User: How does this 66-residue minibinder sit on its target, 4-hydroxy-3-methylbut-2-enyl diphosphate reductase from Bacteroidales?

Target sequence: MIKRSYIYLSFIILSLLTGCVEKSGYYDDGQQEIIDNLTKNKGWERSYHMTSYDGRECDVYELWVFKSDATGSRKYVWNYDDGEVSENMGYFRWSFTIPNFKIIYMDSGLYWEIKQLTTDKLHIYETYDDPITVPGKDYREYREYKSLPLSTK

Starting binder: QREREAAEIRRLYQAMESLLPELDIIAQNLAYESDGPAAAREALEEINELIRRLRRAKFDFRERRR

Modelled complex:
């Protein structure tokens, strides 16, 4: 009546049934470190200069915030050389696509492939192609973000 | 003549660079309004494809400078 294969099969089936409830938040130490580095700050910032479509020179500021509840926000600030300032604030949901937590997917269709993530740095390749199914494309945009920590010592 | 073409290519590259964040924002806003009607999901996929094509074109323009 009690076969070990039934016991193992029951565990496998139960695991599959709870697959959509990874809400427990149990992660190994490497995964937890990645989550903590990504989410435990005031955000990730990047600044650069560009020439806008209309010919004006512009300094752009980005601030990206990832929250542990799998939501986030993103702010752009454009400072044009004629004194105009434009801002856009948006929100997104995010997840990791593979168990090593090296690829962030955002619900807009955007992928960030993590090249480096520490408490201070988030360096990524950005693309709208899944890096697993469309690998090695040089058209991915490399970007470096710096941390805004929650507090200083 | 070649100088004029190079300036035009630079302007096109700059235009792609300045418009891409706006497309990213549209895709993000559309997606975040949640699992809306099927039409919203179809619109998101169309925008994603446009962004992919534009990013590839921008990269190809950059490679021509090599």
């Amino acid at each position: 009546m009690i076969k070990r294969s039934y016991i193992y099969l029951s565990f496998i089936i139960l695991s599959l049934l709870t697959g959509c409830v990874e809400k427990s938040g149990y992660y190994d130490d490497g995964q937890q470190e990645i989550i903590d580095n990504l989410t435990k700050n005031k955000g990730w910032e990047r600044s650069y200069h560009m020439t806008s479509y209309d010919g004006r020179e512009c300094d752009v500021y980005e601030l990206w915030v990832f929250k542990s509840d799998a939501t986030g926000s993103r702010k752009y600030v454009w400072n044009y050389d004629d004194g105009e300032v434009s801002e856009n604030m948006g929100y997104f949901r995010w997840s990791f696509t593979i168990p090593n937590f090296k690829i962030i997917y955002m619900d807009s269709g955007l992928y960030w492939e993590i090249k480096q993530l520490t408490t201070d740095k988030l360096h990524i390749y950005e693309t709208y192609d899944d890096p697993i199914t469309v690998p090695g494309k040089d058209y991915r945009e490399y970007r470096e973000y710096k941390s805004l920590p929650l507090s200083t010592k | 003549q070649r100088e004029r073409e190079a300036a035009e290519i630079r302007r096109l590259y700059q235009a792609m660079e300045s418009l891409l964040p706006e497309l990213d924002i549209i895709a993000q806003n559309l997606a975040y309004e949640s699992d809306g009607p099927a039409a919203a999901r179809e619109a998101l996929e169309e925008i994603n494809e446009l962004i992919r094509r534009l990013r590839r074109a921008k990269f190809d323009f950059r490679e021509r400078r090599r």

Reply: It lays two helices against a surface of strands and loops. The first runs from the target's Thr51 past Tyr76 to Arg93, while the second covers the target's Tyr128, Tyr139 and nearby acidic residues. All structures and binding effects here are computed predictions, not laboratory measurements.

User: What does P21M do? The binder's Pro21, in the first helix, rests on target Tyr76.

Reply: It is predicted to improve binding and becomes the baseline. Met21 keeps that contact and adds the target's Tyr48, Met50 and Trp78. A long, flexible, nonpolar side chain probably fills this aromatic patch better, and removing proline may also steady the helix.

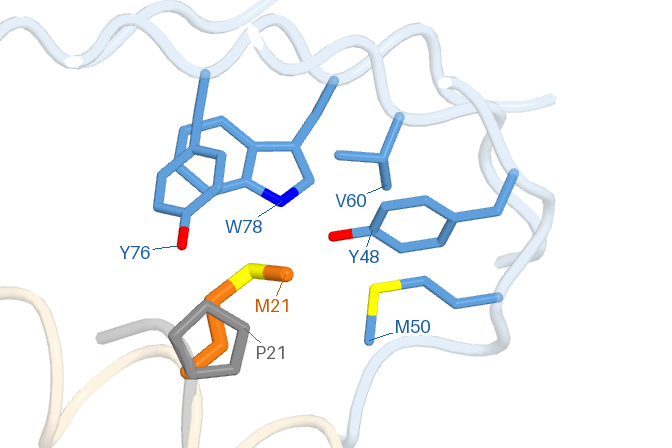
P21M beside Tyr48, Met50, Tyr76 and Trp78, with the old side chain gray, the new one orange and target residues blue. The close-ups each come from a single predicted structure, whose polar contacts are dashed; only those that persist from model to model count as bonds in the text.

User: What about A15S, E17F, A27K and R56P together? The first three positions only graze the target, while Arg56 pairs with its Asp129 and hydrogen-bonds to its Tyr139.

Reply: Predicted binding is greatly reduced, with no reliable pose, so the baseline stays. Proline could disrupt the second helix, but no mutation is isolated.

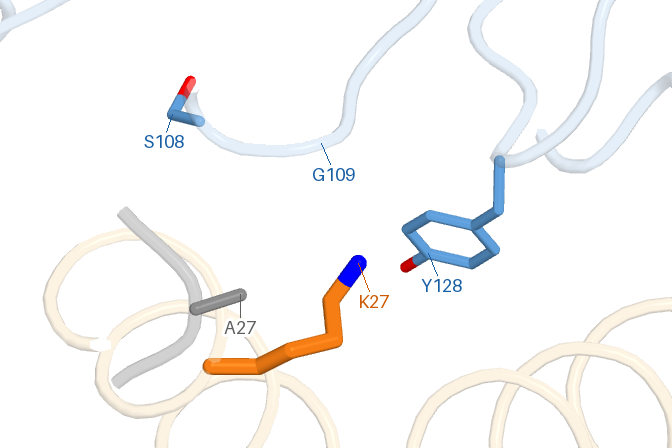
A27K near target Ser108, Gly109 and Tyr128.

User: And R55F? Arg55, in the second helix, lies against target Tyr128 and forms a salt bridge with Glu126, though close to the target's positive Arg143.

Reply: This mutant underperforms in silico and is dropped. Phe55 contacts the target's Thr127, Tyr128, Tyr139 and Glu141 but cannot pair with Glu126. In this background, the new packing apparently fails to repay that loss.

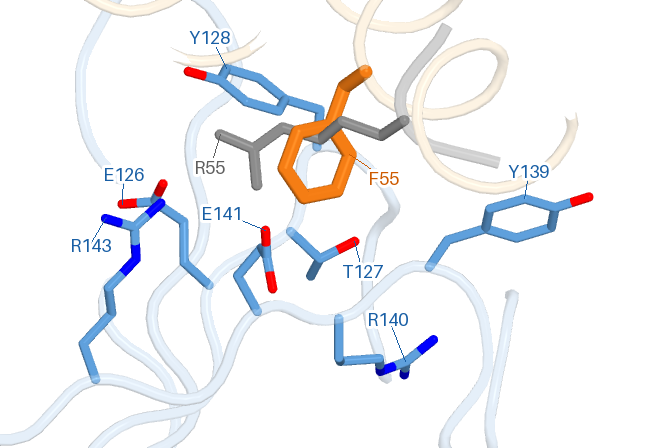
R55F among target Glu126, Tyr128, Tyr139 and Glu141.

User: Suppose E17R is combined with K58G. Glu17 brushes target Met50, and Lys58 forms a salt bridge with target Glu141.

Reply: The predicted effect is strongly negative, leaving no dependable pose, and neither is kept. Glycine removes a charge pair and may loosen the helix, although the charge reversal at position 17 could also contribute.

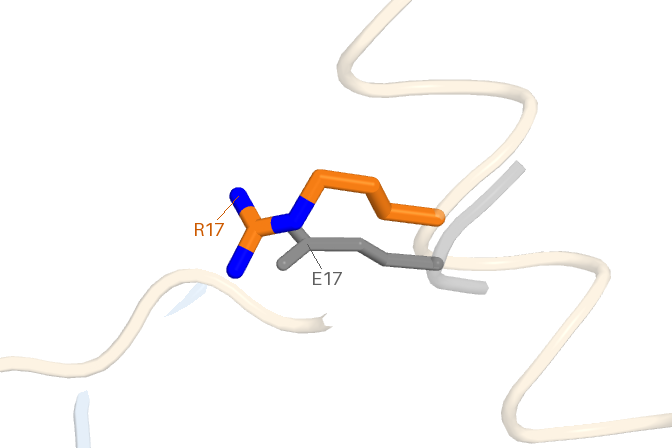
E17R, with no target residue close enough to draw.

User: How about S18A, Q28E, Y32W and D35P? Ser18 touches target Ser52 and hydrogen-bonds to the Tyr53 backbone. Gln28 hydrogen-bonds to target Arg74, Tyr32 lies on the target's Tyr91, Phe92 and Arg93, and Asp35 has no steady contact.

Reply: This is expected to be a stronger binder, and all four enter the baseline. Glu28 forms a salt bridge with target Arg74, and Trp32 covers the same residues as the tyrosine. Ala18 retains packing on target Tyr53, while Pro35 skims Arg93. The charge pair and broader ring are plausible contributors, but the credit cannot be divided.

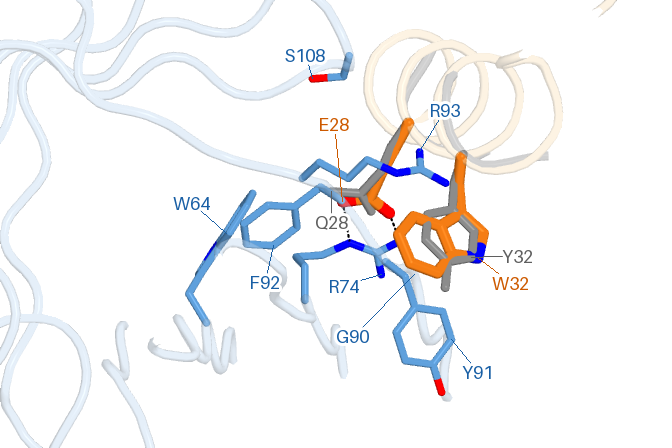
Q28E and Y32W near target Arg74, Tyr91, Phe92 and Arg93.

User: What happens with D24S, N29Q, N48V and F59H? Asp24 and Asn48 both touch target Tyr128, Asp24 with a hydrogen bond, and Asn48 also bonds to the target's Ser108 backbone. Asn29 has no regular partner, and Phe59 rests on target Asp138 and Tyr139.

Reply: Predicted binding is essentially unchanged, so the baseline stands. Ser24 and Val48 give up those hydrogen bonds, while His59 gains one to the target's Asp138 backbone. Losses and gains may cancel.

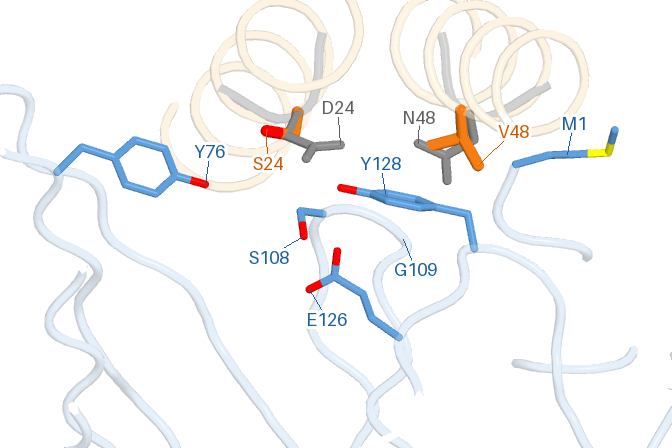
N48V and D24S around target Ser108, Glu126 and Tyr128.

User: Now take A18L, A27P, E28K and F59L. Ala18 sits on target Tyr53, Ala27 is just within reach of Ser108 and Tyr128, Glu28 pairs with Arg74, and Phe59 covers Asp138 and Tyr139.

Reply: The set is predicted to impair binding severely, gives no credible pose and is discarded. A proline within the helix and a reversed charge are both suspects.

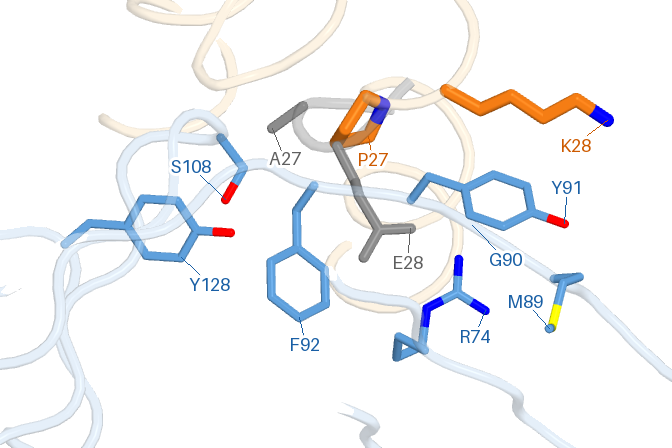
E28K and A27P laid onto the baseline pose, near target Arg74, Ser108 and Tyr128.

User: And E28K alone, replacing that partner of target Arg74?

Reply: It is expected to be a much weaker binder, again without a reliable pose, so Glu28 stays. Lysine probably turns attraction to target Arg74 into repulsion. That could suffice to explain the previous mutant, though it does not clear the other mutations.

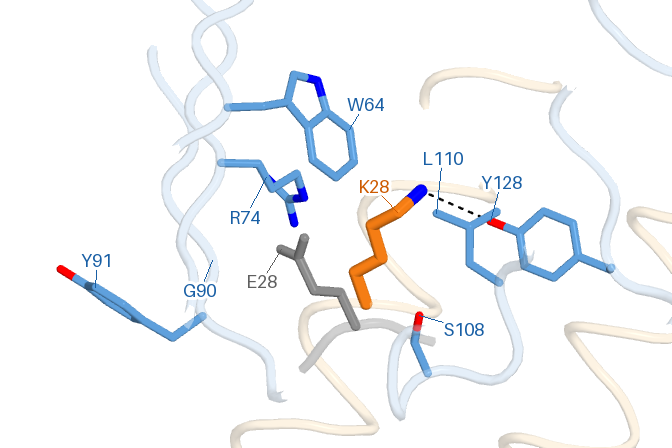
E28K near target Trp64, Arg74 and Tyr91.

User: What if N48V and R55F are paired? Asn48 bonds to the target's Ser108 backbone, Arg55 pairs with its Glu126, and both touch its Tyr128.

Reply: Predicted binding falls sharply, no pose is trustworthy, and the pair is set aside. Each mutation appeared earlier without so large a drop. Losing both polar anchors around target Tyr128 may be too much, although the backgrounds differ.

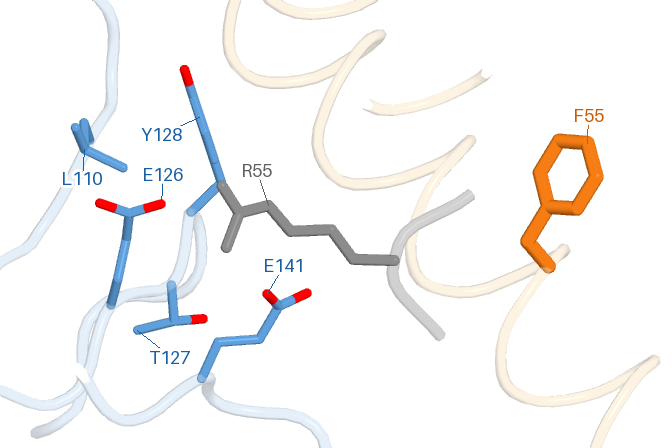
R55F laid onto the baseline pose, near target Glu126, Tyr128 and Glu141.

User: What about N29E with P37N? Neither Asn29, in the first helix, nor Pro37, in the connecting loop, has a steady target contact.

Reply: The mutant outperforms in silico and becomes the baseline. Glu29 only grazes target Asn88, and Asn37 has no lasting partner, so the contacts do not explain the gain.

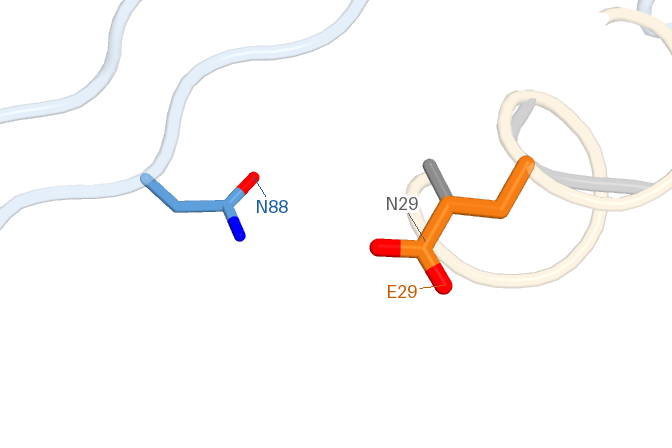
N29E beside target Asn88.

User: How do M21K, I25V, I51T and R56Y fare? Met21 fills the aromatic patch, Ile25 touches target Tyr76 and Asn88, Ile51 lies on target Tyr128, and Arg56 contacts target Asp129 and Tyr139.

Reply: They badly underperform in silico, with no convincing pose, and are rejected. A charge in the nonpolar patch is a likely cost, but packing and a salt bridge are disturbed too.

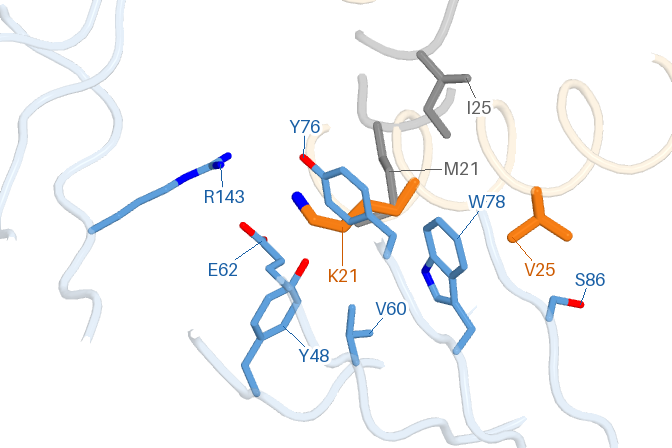
M21K and I25V near target Tyr48, Tyr76 and Trp78.

User: And G36A with R55A? Gly36 is a loop residue without a steady contact, while Arg55 engages target Glu126 and Tyr128.

Reply: The predicted effect is heavily negative and the pose is undetermined, so the baseline holds. Ala55 offers neither charge nor much packing surface, and the loop may also need glycine's flexibility.

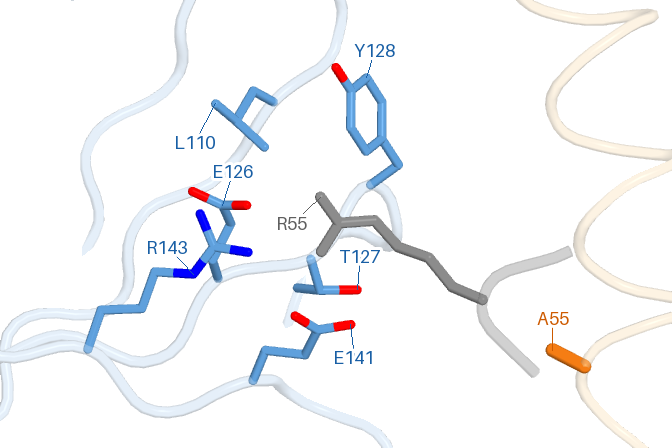
R55A laid onto the baseline pose, near target Glu126, Tyr128 and Arg143.

User: Consider M21W, L44H, N48Y and R55K. Met21 occupies the aromatic patch, Leu44 and Asn48 meet target Ser108, and Arg55 pairs with target Glu126.

Reply: This is expected to be a far weaker binder, lacks a reliable pose and is not kept. The bulky rings may crowd the interface. With so much changed, it does not show whether lysine can replace Arg55.

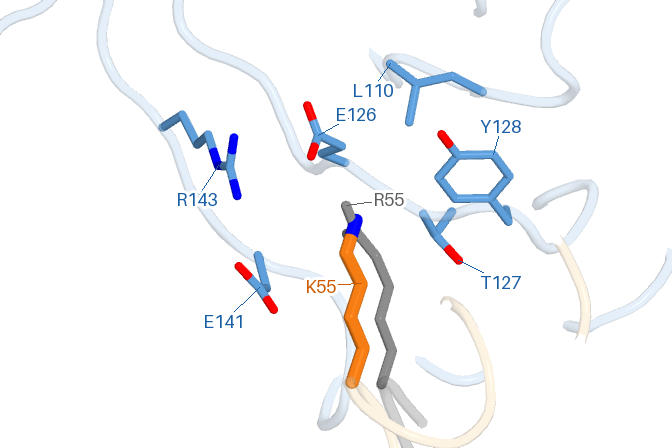
R55K laid onto the baseline pose, near target Glu126, Tyr128 and Glu141.

User: What does D24A do? Asp24 hydrogen-bonds to target Tyr128 but sits near the similarly charged Glu126.

Reply: Predicted binding is reduced, so Asp24 remains. Ala24 just brushes target Arg74, the pose shifts, and the binder's Gln14 loses target Thr51. A polar group here may help position the helix despite the nearby charge. Serine was tolerated without that hydrogen bond, though alongside other mutations.

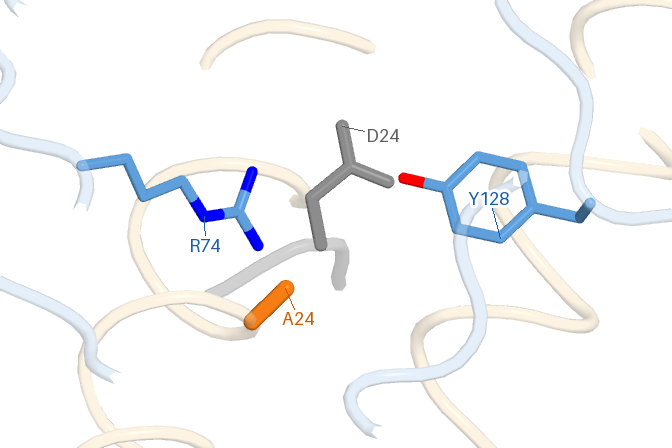
D24A near target Arg74 and Tyr128.

User: How about Q14A, I26M, R65L and R66Q? Gln14 hydrogen-bonds to target Thr51, and the others have no steady contact.

Reply: The predicted effect is neutral, and none is adopted. Ala14 hardly reaches target Thr51 and the rest still lack partners, suggesting that this hydrogen bond contributes little.

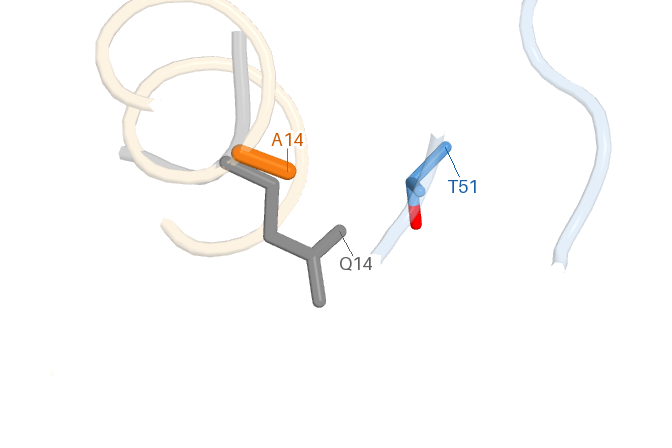
Q14A beside target Thr51.

User: And I25V, E28M, R52Q and R56Q? Ile25 touches target Tyr76 and Asn88, Glu28 pairs with Arg74, Arg52 bonds to the target's Tyr128 backbone, and Arg56 pairs with Asp129.

Reply: The mutant performs about equally in silico, leaving the baseline in place. Val25 and Gln52 preserve the old contacts, and Gln56 stays on target Tyr139 without a salt bridge. Met28 spreads across the target's Trp64, Arg74, Gly90, Tyr91 and Phe92, so packing may substitute for the lost charge pair.

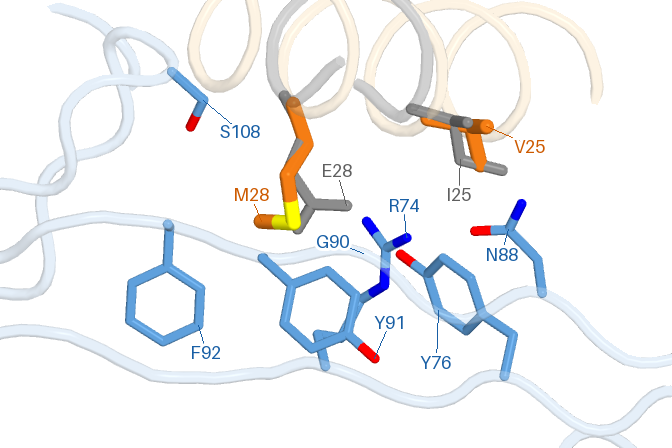
E28M and I25V near target Arg74, Tyr76, Asn88 and Phe92.

User: What about E5Q with Q14A? Glu5 has no regular partner, and Gln14 bonds to target Thr51.

Reply: Predicted binding is about the same, and the baseline is retained. Ala14 again makes only glancing contact, supporting the idea that this bond is dispensable.

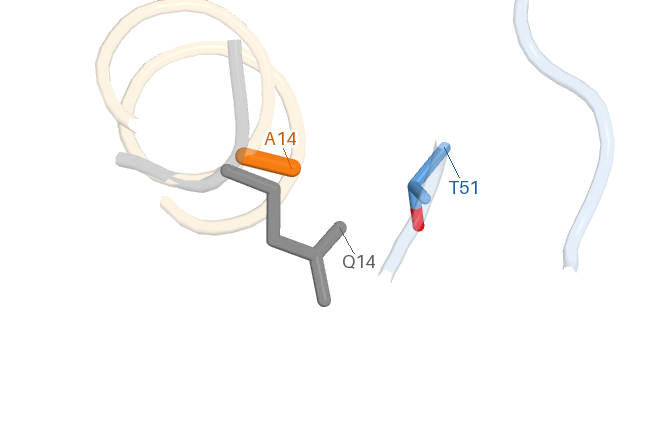
Q14A next to target Thr51.

User: And A38P with R55F? Ala38 begins the second helix without a steady contact, and Arg55 engages target Glu126 and Tyr128.

Reply: There is no clear change in predicted binding, so neither is carried forward. Phe55 lies against the target's Thr127, Tyr128, Tyr139, Arg140 and Glu141, which may offset the lost salt bridge here. The contacts do not establish why it fares better than before, since both Pro38 and the baseline differ.

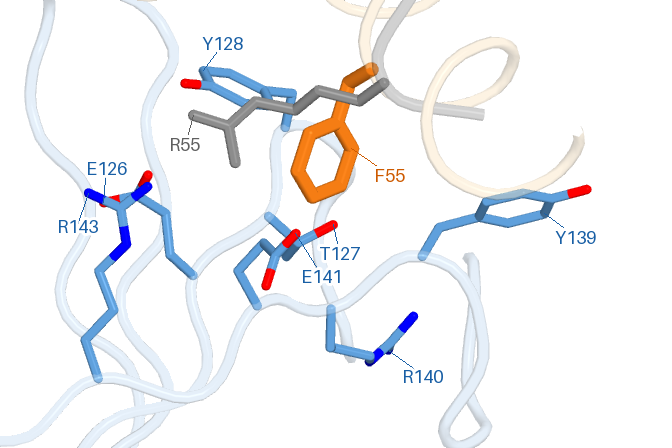
R55F among target Glu126, Tyr128, Tyr139 and Arg140.

User: Which design is best overall, and what does this target want?

Reply: The best carries S18A, P21M, Q28E, N29E, Y32W, D35P and P37N. It is expected to be a much stronger binder than the start, and its interface is modelled with confidence.

Final binder: QREREAAEIRRLYQAMEALLMELDIIAEELAWESPGNAAAREALEEINELIRRLRRAKFDFRERRR

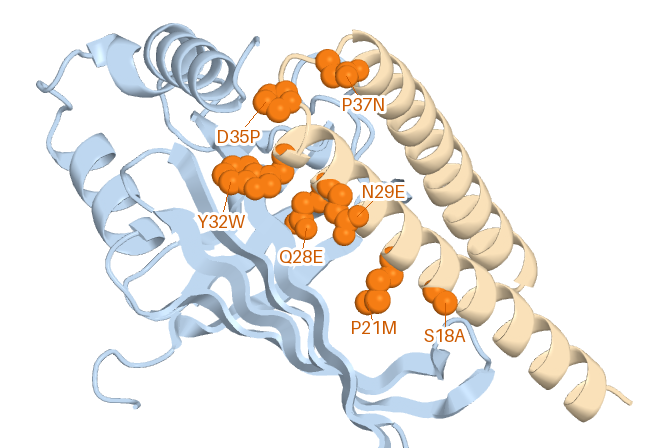
The final complex, with the target pale blue, the binder pale orange and side chains that differ from the start as orange spheres.

On the first helix, the predictions favor a flexible nonpolar residue at 21, methionine, against the target's Tyr48, Met50, Tyr76 and Trp78. Position 28 suits glutamate opposite target Arg74, with methionine a possible alternative. They also favor polar Asp24 beside target Tyr128 and retain an aromatic residue at 32 over target Tyr91 to Arg93.

On the second helix, the favored design surrounds target Tyr128 with Asn48, Ile51, Arg52 and Arg55. Its Arg55, Arg56 and Lys58 pair with the target's Glu126, Asp129 and Glu141, although Arg52, Arg56 and the first helix's Gln14 appear replaceable.

The predictions argue against lysine at 28, alanine at 24, and losing the polar groups at 48 and 55 together. More tentatively, since these changes came in groups, they discourage proline or glycine substitutions within the helices and a charged or very bulky residue at 21.